# Side-chain changes in a nanobody against an archaeal NUDIX hydrolase

The site on this NUDIX hydrolase, from a Candidatus Aenigmatarchaeota archaeon, posed a problem of mixed chemistry. Acidic and basic side chains lay among nonpolar ones, mostly on loops, so a binder had to cover hydrophobic surface without stranding charges. All structures and outcomes described here were computed, not measured.

Target: MKIKNWTEPEKSPKIAVDVLVVRKNKIVLLRRDIEPFRGSLDFPGGMVEYGETVENAAVREVKEETGLDISLKNILGVYSSPSRDPRFHAITIAFVSGVKGGSLKSSFEGRAEWHDVDKIPMKEMGFDHAKILRDYIKWKRKKGTYWSTK

Starting nanobody: QVKLEESGGGSVQTGGSLRLTCAASGRTSEIFPTGWFRQAPGKEREFVSGIFWATGYSGYADSVKGRFTISRDNAKNTVDLQMNSLKPEDTAIYYCAATRSYGMSPREERYDYWGQGTQVTVSS

Folding the sequences together gives this model.
């Protein structure tokens, strides 16, 4: 007889956040020191914790990974391709933010650096973050909401 | 609580193979990367390989790429390390480790659960 774990939740996608931290025409990217995609560029972000809102997760993750205090401006979109994260099925909510304080620092997950939006090498980005960046560039010209297949 | 138990260690000649198994028990749905560290005599413990239970996505230290293969069995809650083309430099105590973190880090302080270790000895 199989023993059921009545308290174990059903399998579900993980919820993540990713943040475009913007100052003038630059954004913060991490050069990853960890798998997956070690050596690639990605936005600061991470998983939403149980009991936490997506906006609080965004602020927390950016502070932890970059040292910056941010002001969220917009939700850029939702990115939910089942294969976008090679670890597990993860859905990310992408935010656009400004900076309100703090000093840029690196974390255990990677080195945080300012990058000129127009010079970011798209082929070096991990996950689906090249798509997110392209959507951000479009969003700057004409606001709207984006998603994986748009 | 998660409990990790290693097995499969032993002695082998250079060029030989060994297979290590880590059995995970307890609240295993709360751990994500699970893998192996090793500590050679007089050296610090170093990352060897890790794997995500959900997809089997895996990573390796540069020193073992192409020679070691990590795998997992979700039905048995085991993670195996197949070690081929072994060298004397691979001699170490091998530890199973697991973390509640979503990133596969080479830093041992990022791992929450540890086994007792199993000795691997590779002779000339």
């Amino acid at each position: 007889m199989k023993i059921k774990n009545w308290t174990e939740p059903e399998k579900s996608p993980k919820i993540a956040v990713d943040v475009l931290v913007v100052r003038k025409n630059k954004i913060v990217l991490l050069r990853r020191d960890i798998e997956p995609f070690r050596g690639s560029l990605d936005f600061p972000g991470g998983m939403v914790e149980y009991g936490e809102t997506v906006e609080n997760a965004a602020v927390r993750e950016v502070k932890e990974e970059t040292g910056l205090d941010i002001s969220l401006k917009n939700i850029l979109g939702v990115y939910s391709s089942p294969s976008r994260d090679p670890r597990f099925h993860a859905i990310t909510i992408a935010f656009v933010s400004g900076v309100k304080g703090g000093s840029l620092k690196s974390s255990f997950e990677g080195r945080a650096e300012w990058h000129d939006v127009d010079k970011i090498p798209m082929k070096e980005m991990g996950f689906d973050h090249a798509k997110i960046l392209r959507d951000y560039i479009k969003w700057k010209r004409k606001k709207g909401t984006y998603w994986s297949t748009k | 609580q998660v409990k990790l138990e290693e097995s499969g260690g032993g002695s082998v000649q250079t060029g030989g193979s060994l297979r290590l198994t880590c059995a995970a028990s307890g609240r295993t749905s709360e751990i994500f990367p699970t893998g192996w560290f090793r500590q050679a005599p007089g050296k610090e413990r170093e990352f060897v390989s890790g794997i995500f239970w959900a997809t089997g996505y895996s990573g390796y230290a540069d020193s073992v790429k192409g020679r070691f293969t990590i795998s997992r069995d979700n039905a048995k809650n085991t993670v195996d390390l197949q070690m081929n083309s072994l060298k004397p430099e691979d001699t170490a105590i091998y530890y199973c480790a697991a973390t509640r973190s979503y990133g596969m880090s080479p830093r041992e302080e990022r791992y929450d659960y540890w086994g007792q270790g199993t000795q691997v000895t590779v002779s000339s």

Numbering is sequential along each chain and follows no antibody scheme. Each step changed the nanobody and was compared with the working design, the best so far.

## CDR2 and CDR3 around the target's Arg87

Step 1 made F52Y and G103N. Binder Phe52 had packed on target Arg87, while Gly103 only grazed Ile34, Glu35 and Arg87. The pair was predicted to be helpful and became the working design. Tyr52 kept the packing, and Asn103 hydrogen-bonded to target Arg32 and Arg87 and lay against Ile34. Its amide may have suited the arginines well enough to offset the hydrogen bonds to Arg87 lost by binder Thr55 and Tyr102.

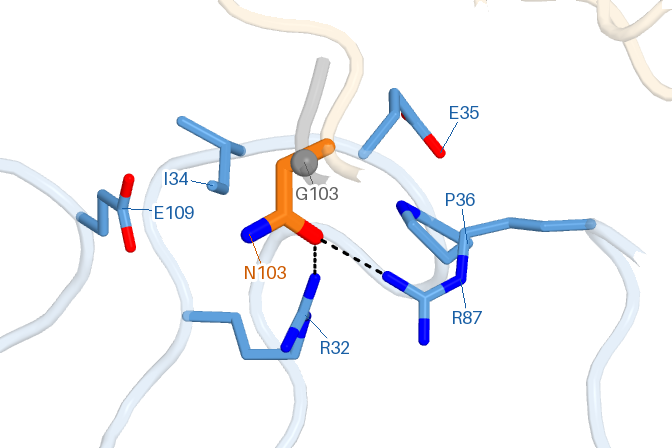
G103N near target Arg32, Ile34 and Arg87, with the old side chain gray, the new one orange and target residues blue. Throughout, dashed lines are the polar contacts of just the one model drawn; some don't hold up in repeat predictions, and the text doesn't count them.

Step 2 combined Y52P and Y102F. Tyr52 had rested on target Arg87, and Tyr102 on Lys14, Met47 and Phe88. The calculation strongly disfavored the variant, which was dropped. No reliable pose emerged; proline may have distorted CDR2, though the missing hydroxyl at 102 could also have mattered.

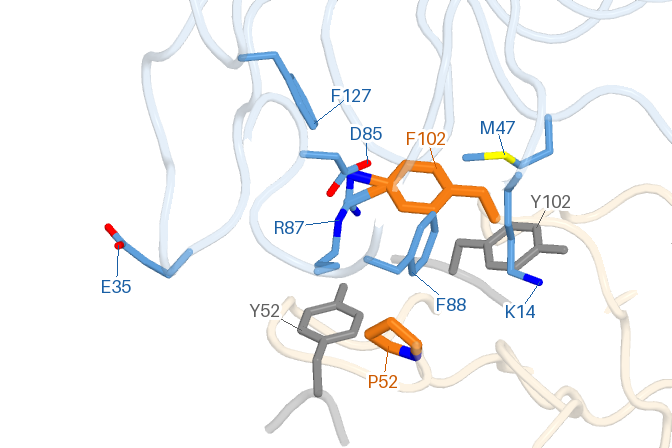
Y102F and Y52P near target Lys14, Met47, Arg87 and Phe88.

Step 3 changed the same tyrosines, through Y52L and Y102I, and added Y57W. Tyr57 had hydrogen-bonded to target Glu35 and packed on Pro36 and Pro86. The set was predicted to be very harmful and was discarded. The binder could not be placed with confidence, perhaps because branched side chains replaced flat rings poorly.

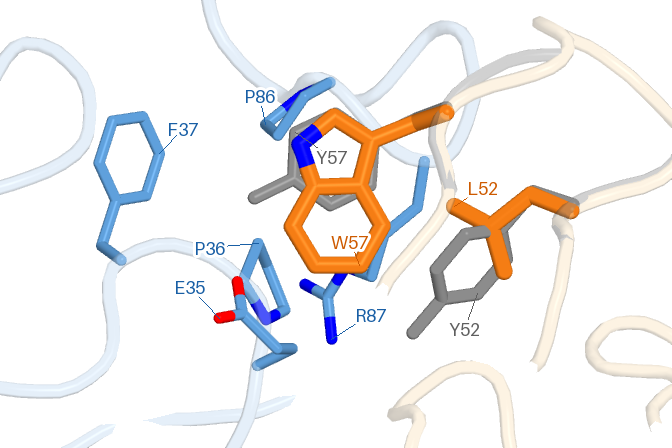
Y57W and Y52L, overlaid on the earlier pose, near target Glu35, Pro36 and Arg87.

## The target's Phe88, Phe108 and neighboring loops

Step 4 made A54M and R107E, where Ala54 had touched target Phe88 and Arg107 had packed on Phe108. The changes were predicted to diminish binding sharply and were not kept. Met54 still met Phe88, but Glu107 scarcely reached Phe108. Binder Thr55 lost its packing on target Arg87, while Asn103 gained a hydrogen bond to Glu109. A carboxylate was probably a poor partner for an aromatic face.

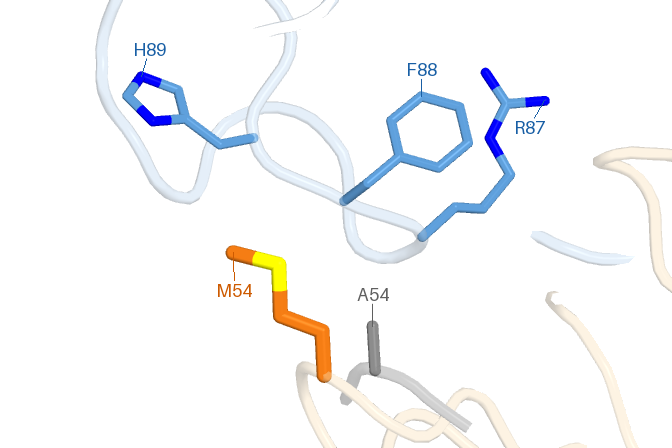
A54M beside target Arg87, Phe88 and His89.

Step 5 paired T55G with Y57R. Thr55 had hydrogen-bonded to the backbone of target Pro86 and packed on Pro86 and Arg87; Tyr57 had contacted Glu35, Pro36 and Pro86. The pair was predicted to destabilize the complex severely and was set aside. The pose was uncertain, but glycine plausibly forfeited the threonine's hold on that loop.

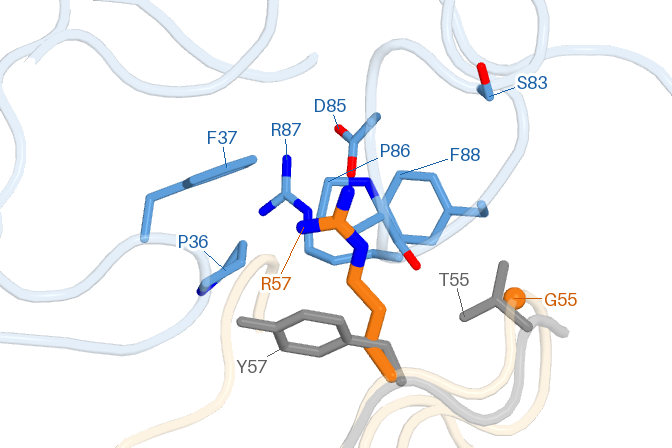
Y57R and T55G, overlaid on the earlier pose, near target Pro36, Pro86 and Arg87.

Step 6 made Y52R, R107L and R110E. Tyr52 had lain on target Arg87, and both binder arginines on Phe108. The calculation disfavored this heavily, leaving the working design unchanged. No credible pose was found. Repulsion was a possible cause, with Arg52 near target Arg87 and Glu110 near target Glu109.

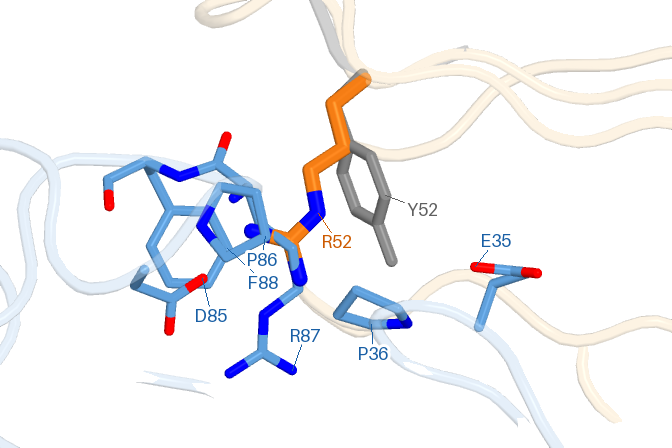
Y52R, overlaid on the earlier pose, near target Pro86, Arg87 and Phe88.

Step 7 introduced F32L, T55S and Y102N. Binder Phe32 and Tyr102 had both packed on target Lys14 and Phe88, Tyr102 also on Met47, and Thr55 on Pro86 and Arg87. A large loss of binding was predicted, and the variant was dropped. Leu32 reached only Lys14, Asn102 packed only on Phe88, and Ser55 kept only backbone hydrogen bonds. Binder Tyr52 replaced Ala54 against target Phe88, and Asn102 bonded to Arg87 through its backbone, but the smaller side chains probably buried too little surface.

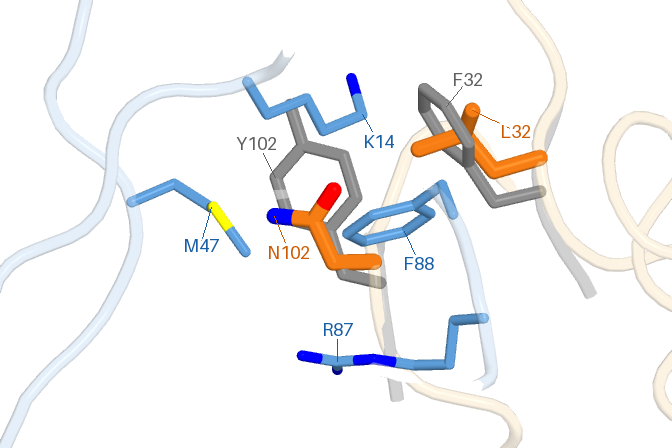
Y102N and F32L near target Lys14, Met47 and Phe88.

Step 8 tested Y52F and S105A. Tyr52 had packed on target Arg87, and Ser105 had no steady partner. The pair was predicted to be harmful and was not retained. Phe52 kept the packing, Ala105 met target Phe108, and the hydrogen bonds lost in step 1 returned. These contacts did not explain the result.

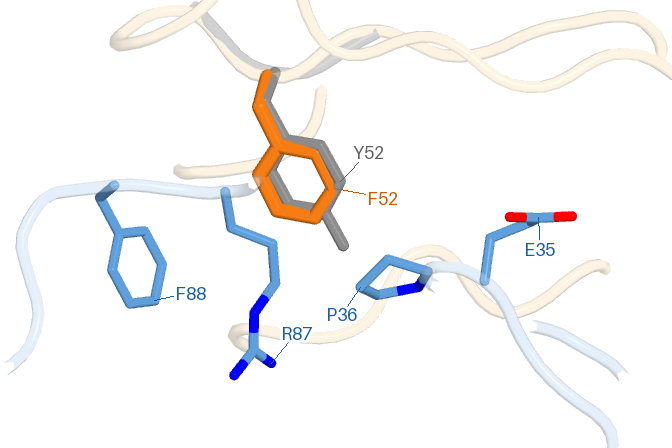
Y52F near target Glu35, Pro36 and Arg87.

Step 9 made N103Q and R107M. Asn103 had bonded to target Arg32 and Arg87 and touched Ile34, while Arg107 had packed on Phe108. The calculation disfavored the pair, so both original residues stayed. Gln103 retained Arg87 and Ile34 and reached Glu109, but lost Arg32; Met107 still covered Phe108. The longer amide may have fitted less well, or the charge at 107 may have been missed.

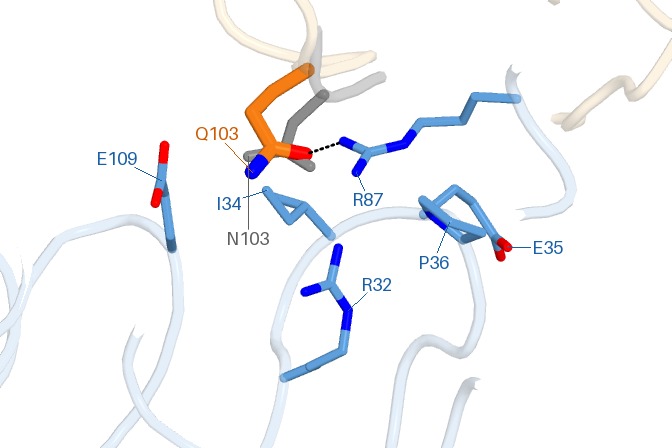
N103Q among target Arg32, Ile34, Arg87 and Glu109.

## CDR3 and the surface around the target's Met47

Step 10 combined Y57L, Y102R and P106Y. Tyr57 had contacted target Glu35, Pro36 and Pro86, Tyr102 had covered Lys14, Met47 and Phe88, and Pro106 had only brushed Ile34. The set was predicted to boost binding and became the working design.

The pose shifted. Arg102 formed a salt bridge with target Asp18, packed along Gly45, Gly46, Met47, Arg87 and Phe88, and hydrogen-bonded to Arg87 through its backbone. Leu57 kept only Pro36. Tyr106 and framework Phe47 packed on target Ile34, which Asn103 left, while binder Phe32 gained Met47 and Tyr52 gained Phe88. Arginine's reach to the aspartate plausibly outweighed its proximity to the like-charged Arg87, although no change was isolated.

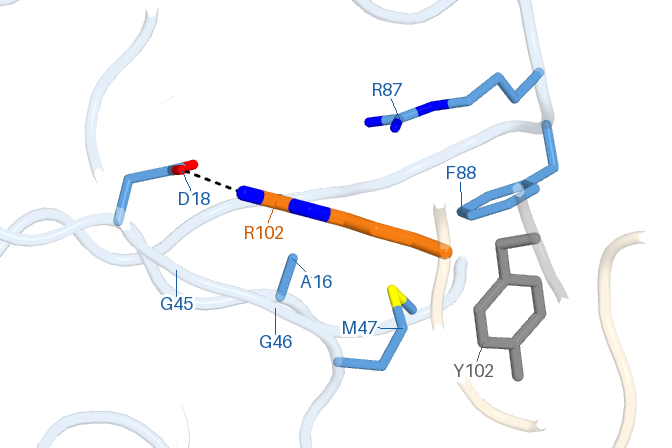
Y102R near target Asp18, Gly45, Gly46, Met47 and Arg87.

Step 11 made R102W, R107W and R110G. Arg102 had paired with target Asp18, Arg107 and Arg110 had packed on Phe108, and Arg110 had also paired with Glu109. The changes were predicted to be very harmful and were abandoned. No dependable pose remained, possibly because neither salt bridge could form.

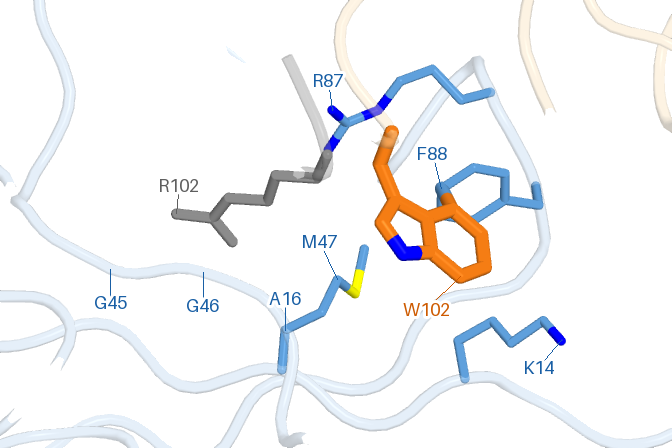
R102W near target Gly45, Met47, Arg87 and Phe88.

Step 12 made R107P and R110S, replacing the same arginines at target Phe108 and Glu109. The calculation strongly disfavored the pair, and it was not kept. The binder had no well-defined placement. Because Arg102 was untouched, this suggested that the Phe108 patch, or the loop shape presented to it, mattered in its own right.

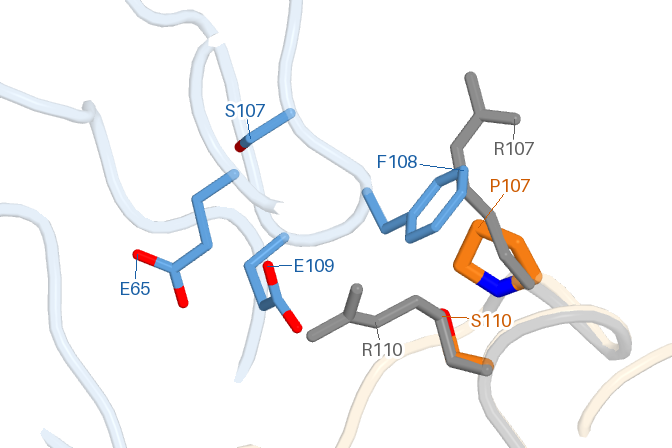
R110S and R107P, overlaid on the earlier pose, near target Phe108 and Glu109.

Step 13 introduced F32W, R100P and R107Y. Binder Phe32 had packed on target Lys14, Met47 and Phe88, Arg100 had paired with Glu49, and Arg107 had lain on Phe108. The set was predicted to destabilize the complex greatly and was discarded. In a shifted pose, Tyr107 held Phe108, but Trp32 and Pro100 made no lasting contact. New contacts from binder Ile31 to target Lys14, and from Tyr106 to Arg38, apparently could not compensate.

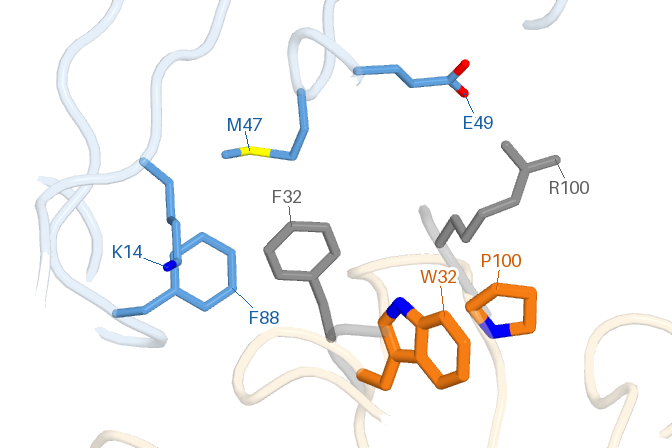
F32W and R100P near target Lys14, Met47, Glu49 and Phe88.

Step 14 made L57Y, R102Y and N103H. Leu57 had touched target Pro36, Arg102 had reached Asp18, and Asn103 had bonded to Arg32 and Arg87. Binding was predicted to diminish steeply, so the working design stood. The pose moved and the tyrosines resumed their earlier contacts, while His103 turned to target Ile34 and Glu109. Losing the salt bridges to Asp18 and Glu49 and the asparagine's hydrogen bonds probably contributed.

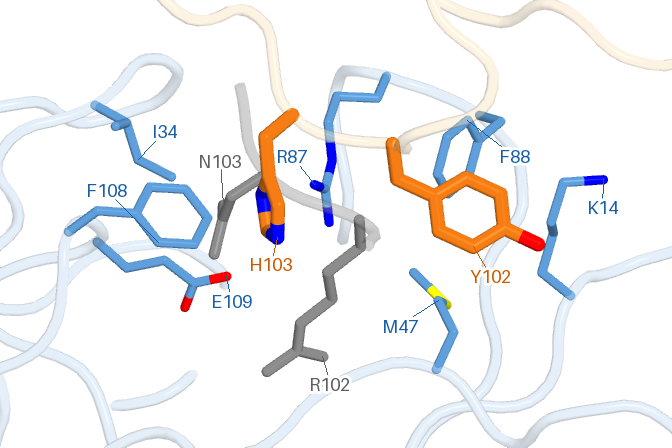
R102Y and N103H near target Met47, Arg87, Phe88 and Glu109.

Step 15 combined F32Y, R102P and S105Y. Binder Phe32 had covered target Lys14, Met47 and Phe88, Arg102 had extended to Asp18, and Ser105 had skimmed Ile34. The variant was heavily disfavored by the calculation and was dropped. With the pose altered, Tyr32 lost Met47 and Tyr105 met Glu109. Pro102 kept Met47, Phe88 and the backbone bond to Arg87, but the salt bridges to Asp18 and Glu49 vanished, a likely cost.

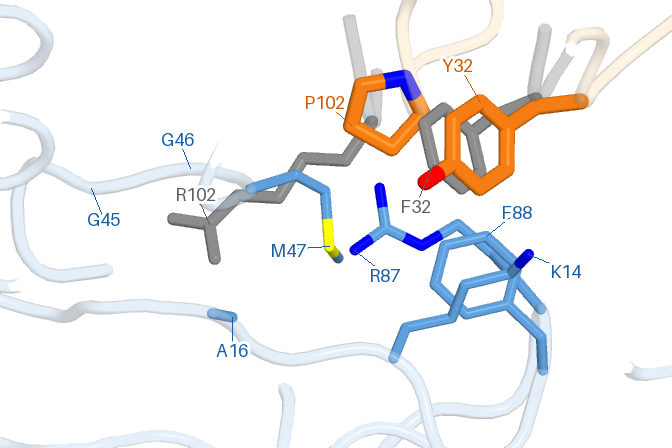
R102P and F32Y near target Lys14, Met47, Arg87 and Phe88.

## Contacts with the target's Ile34 and Pro86 loop

Step 16 made Y52G, T55Y and Y106W. Tyr52 had packed on target Arg87 and Phe88, Thr55 had gripped Pro86 and Arg87, and Tyr106 had covered Ile34. The set was predicted to be severely harmful and was not adopted. No trustworthy pose resulted; removing the ring at 52 while crowding position 55 may have spoiled the fit of CDR2.

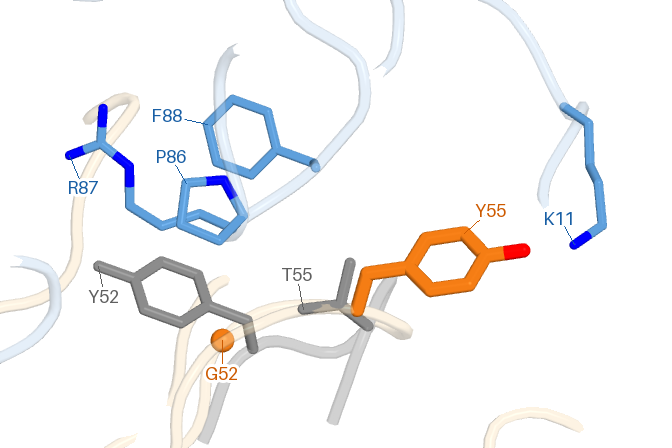
T55Y and Y52G, overlaid on the earlier pose, near target Pro86, Arg87 and Phe88.

## The interface as a whole

The best design came from step 10 and carried F52Y, Y57L, Y102R, G103N and P106Y. The calculation favored it by far over the start, with moderate confidence in its interface.

Final nanobody: QVKLEESGGGSVQTGGSLRLTCAASGRTSEIFPTGWFRQAPGKEREFVSGIYWATGLSGYADSVKGRFTISRDNAKNTVDLQMNSLKPEDTAIYYCAATRSRNMSYREERYDYWGQGTQVTVSS

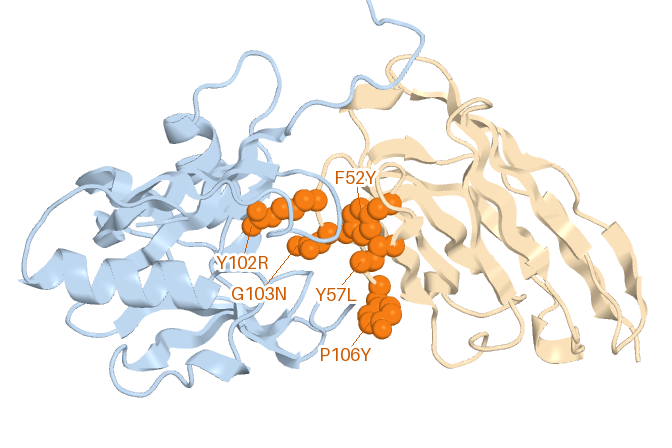
The final complex, with the target pale blue, the binder pale orange and side chains that differ from the start as orange spheres.

The predictions favored a long, positive side chain at binder position 102 to reach target Asp18, and a short amide at 103 between target Arg32 and Arg87. Binder Arg100 complemented target Glu49, while Arg107 and Arg110 covered Phe108, with Arg110 also pairing with Glu109. Around the target's Pro86, Arg87 and Phe88, the favored residues were binder Phe32, Tyr52, a small Ala54 and the hydrogen-bonding Thr55. Binder Tyr106 and Leu57 supplied nonpolar cover for target Ile34 and Pro36.

The predictions argued against giving up those arginines, placing acids near the target's Phe108 and Glu109, removing the ring at 52, or resizing residues 32 and 55. Because every step combined changes, these preferences for individual positions remained inferences.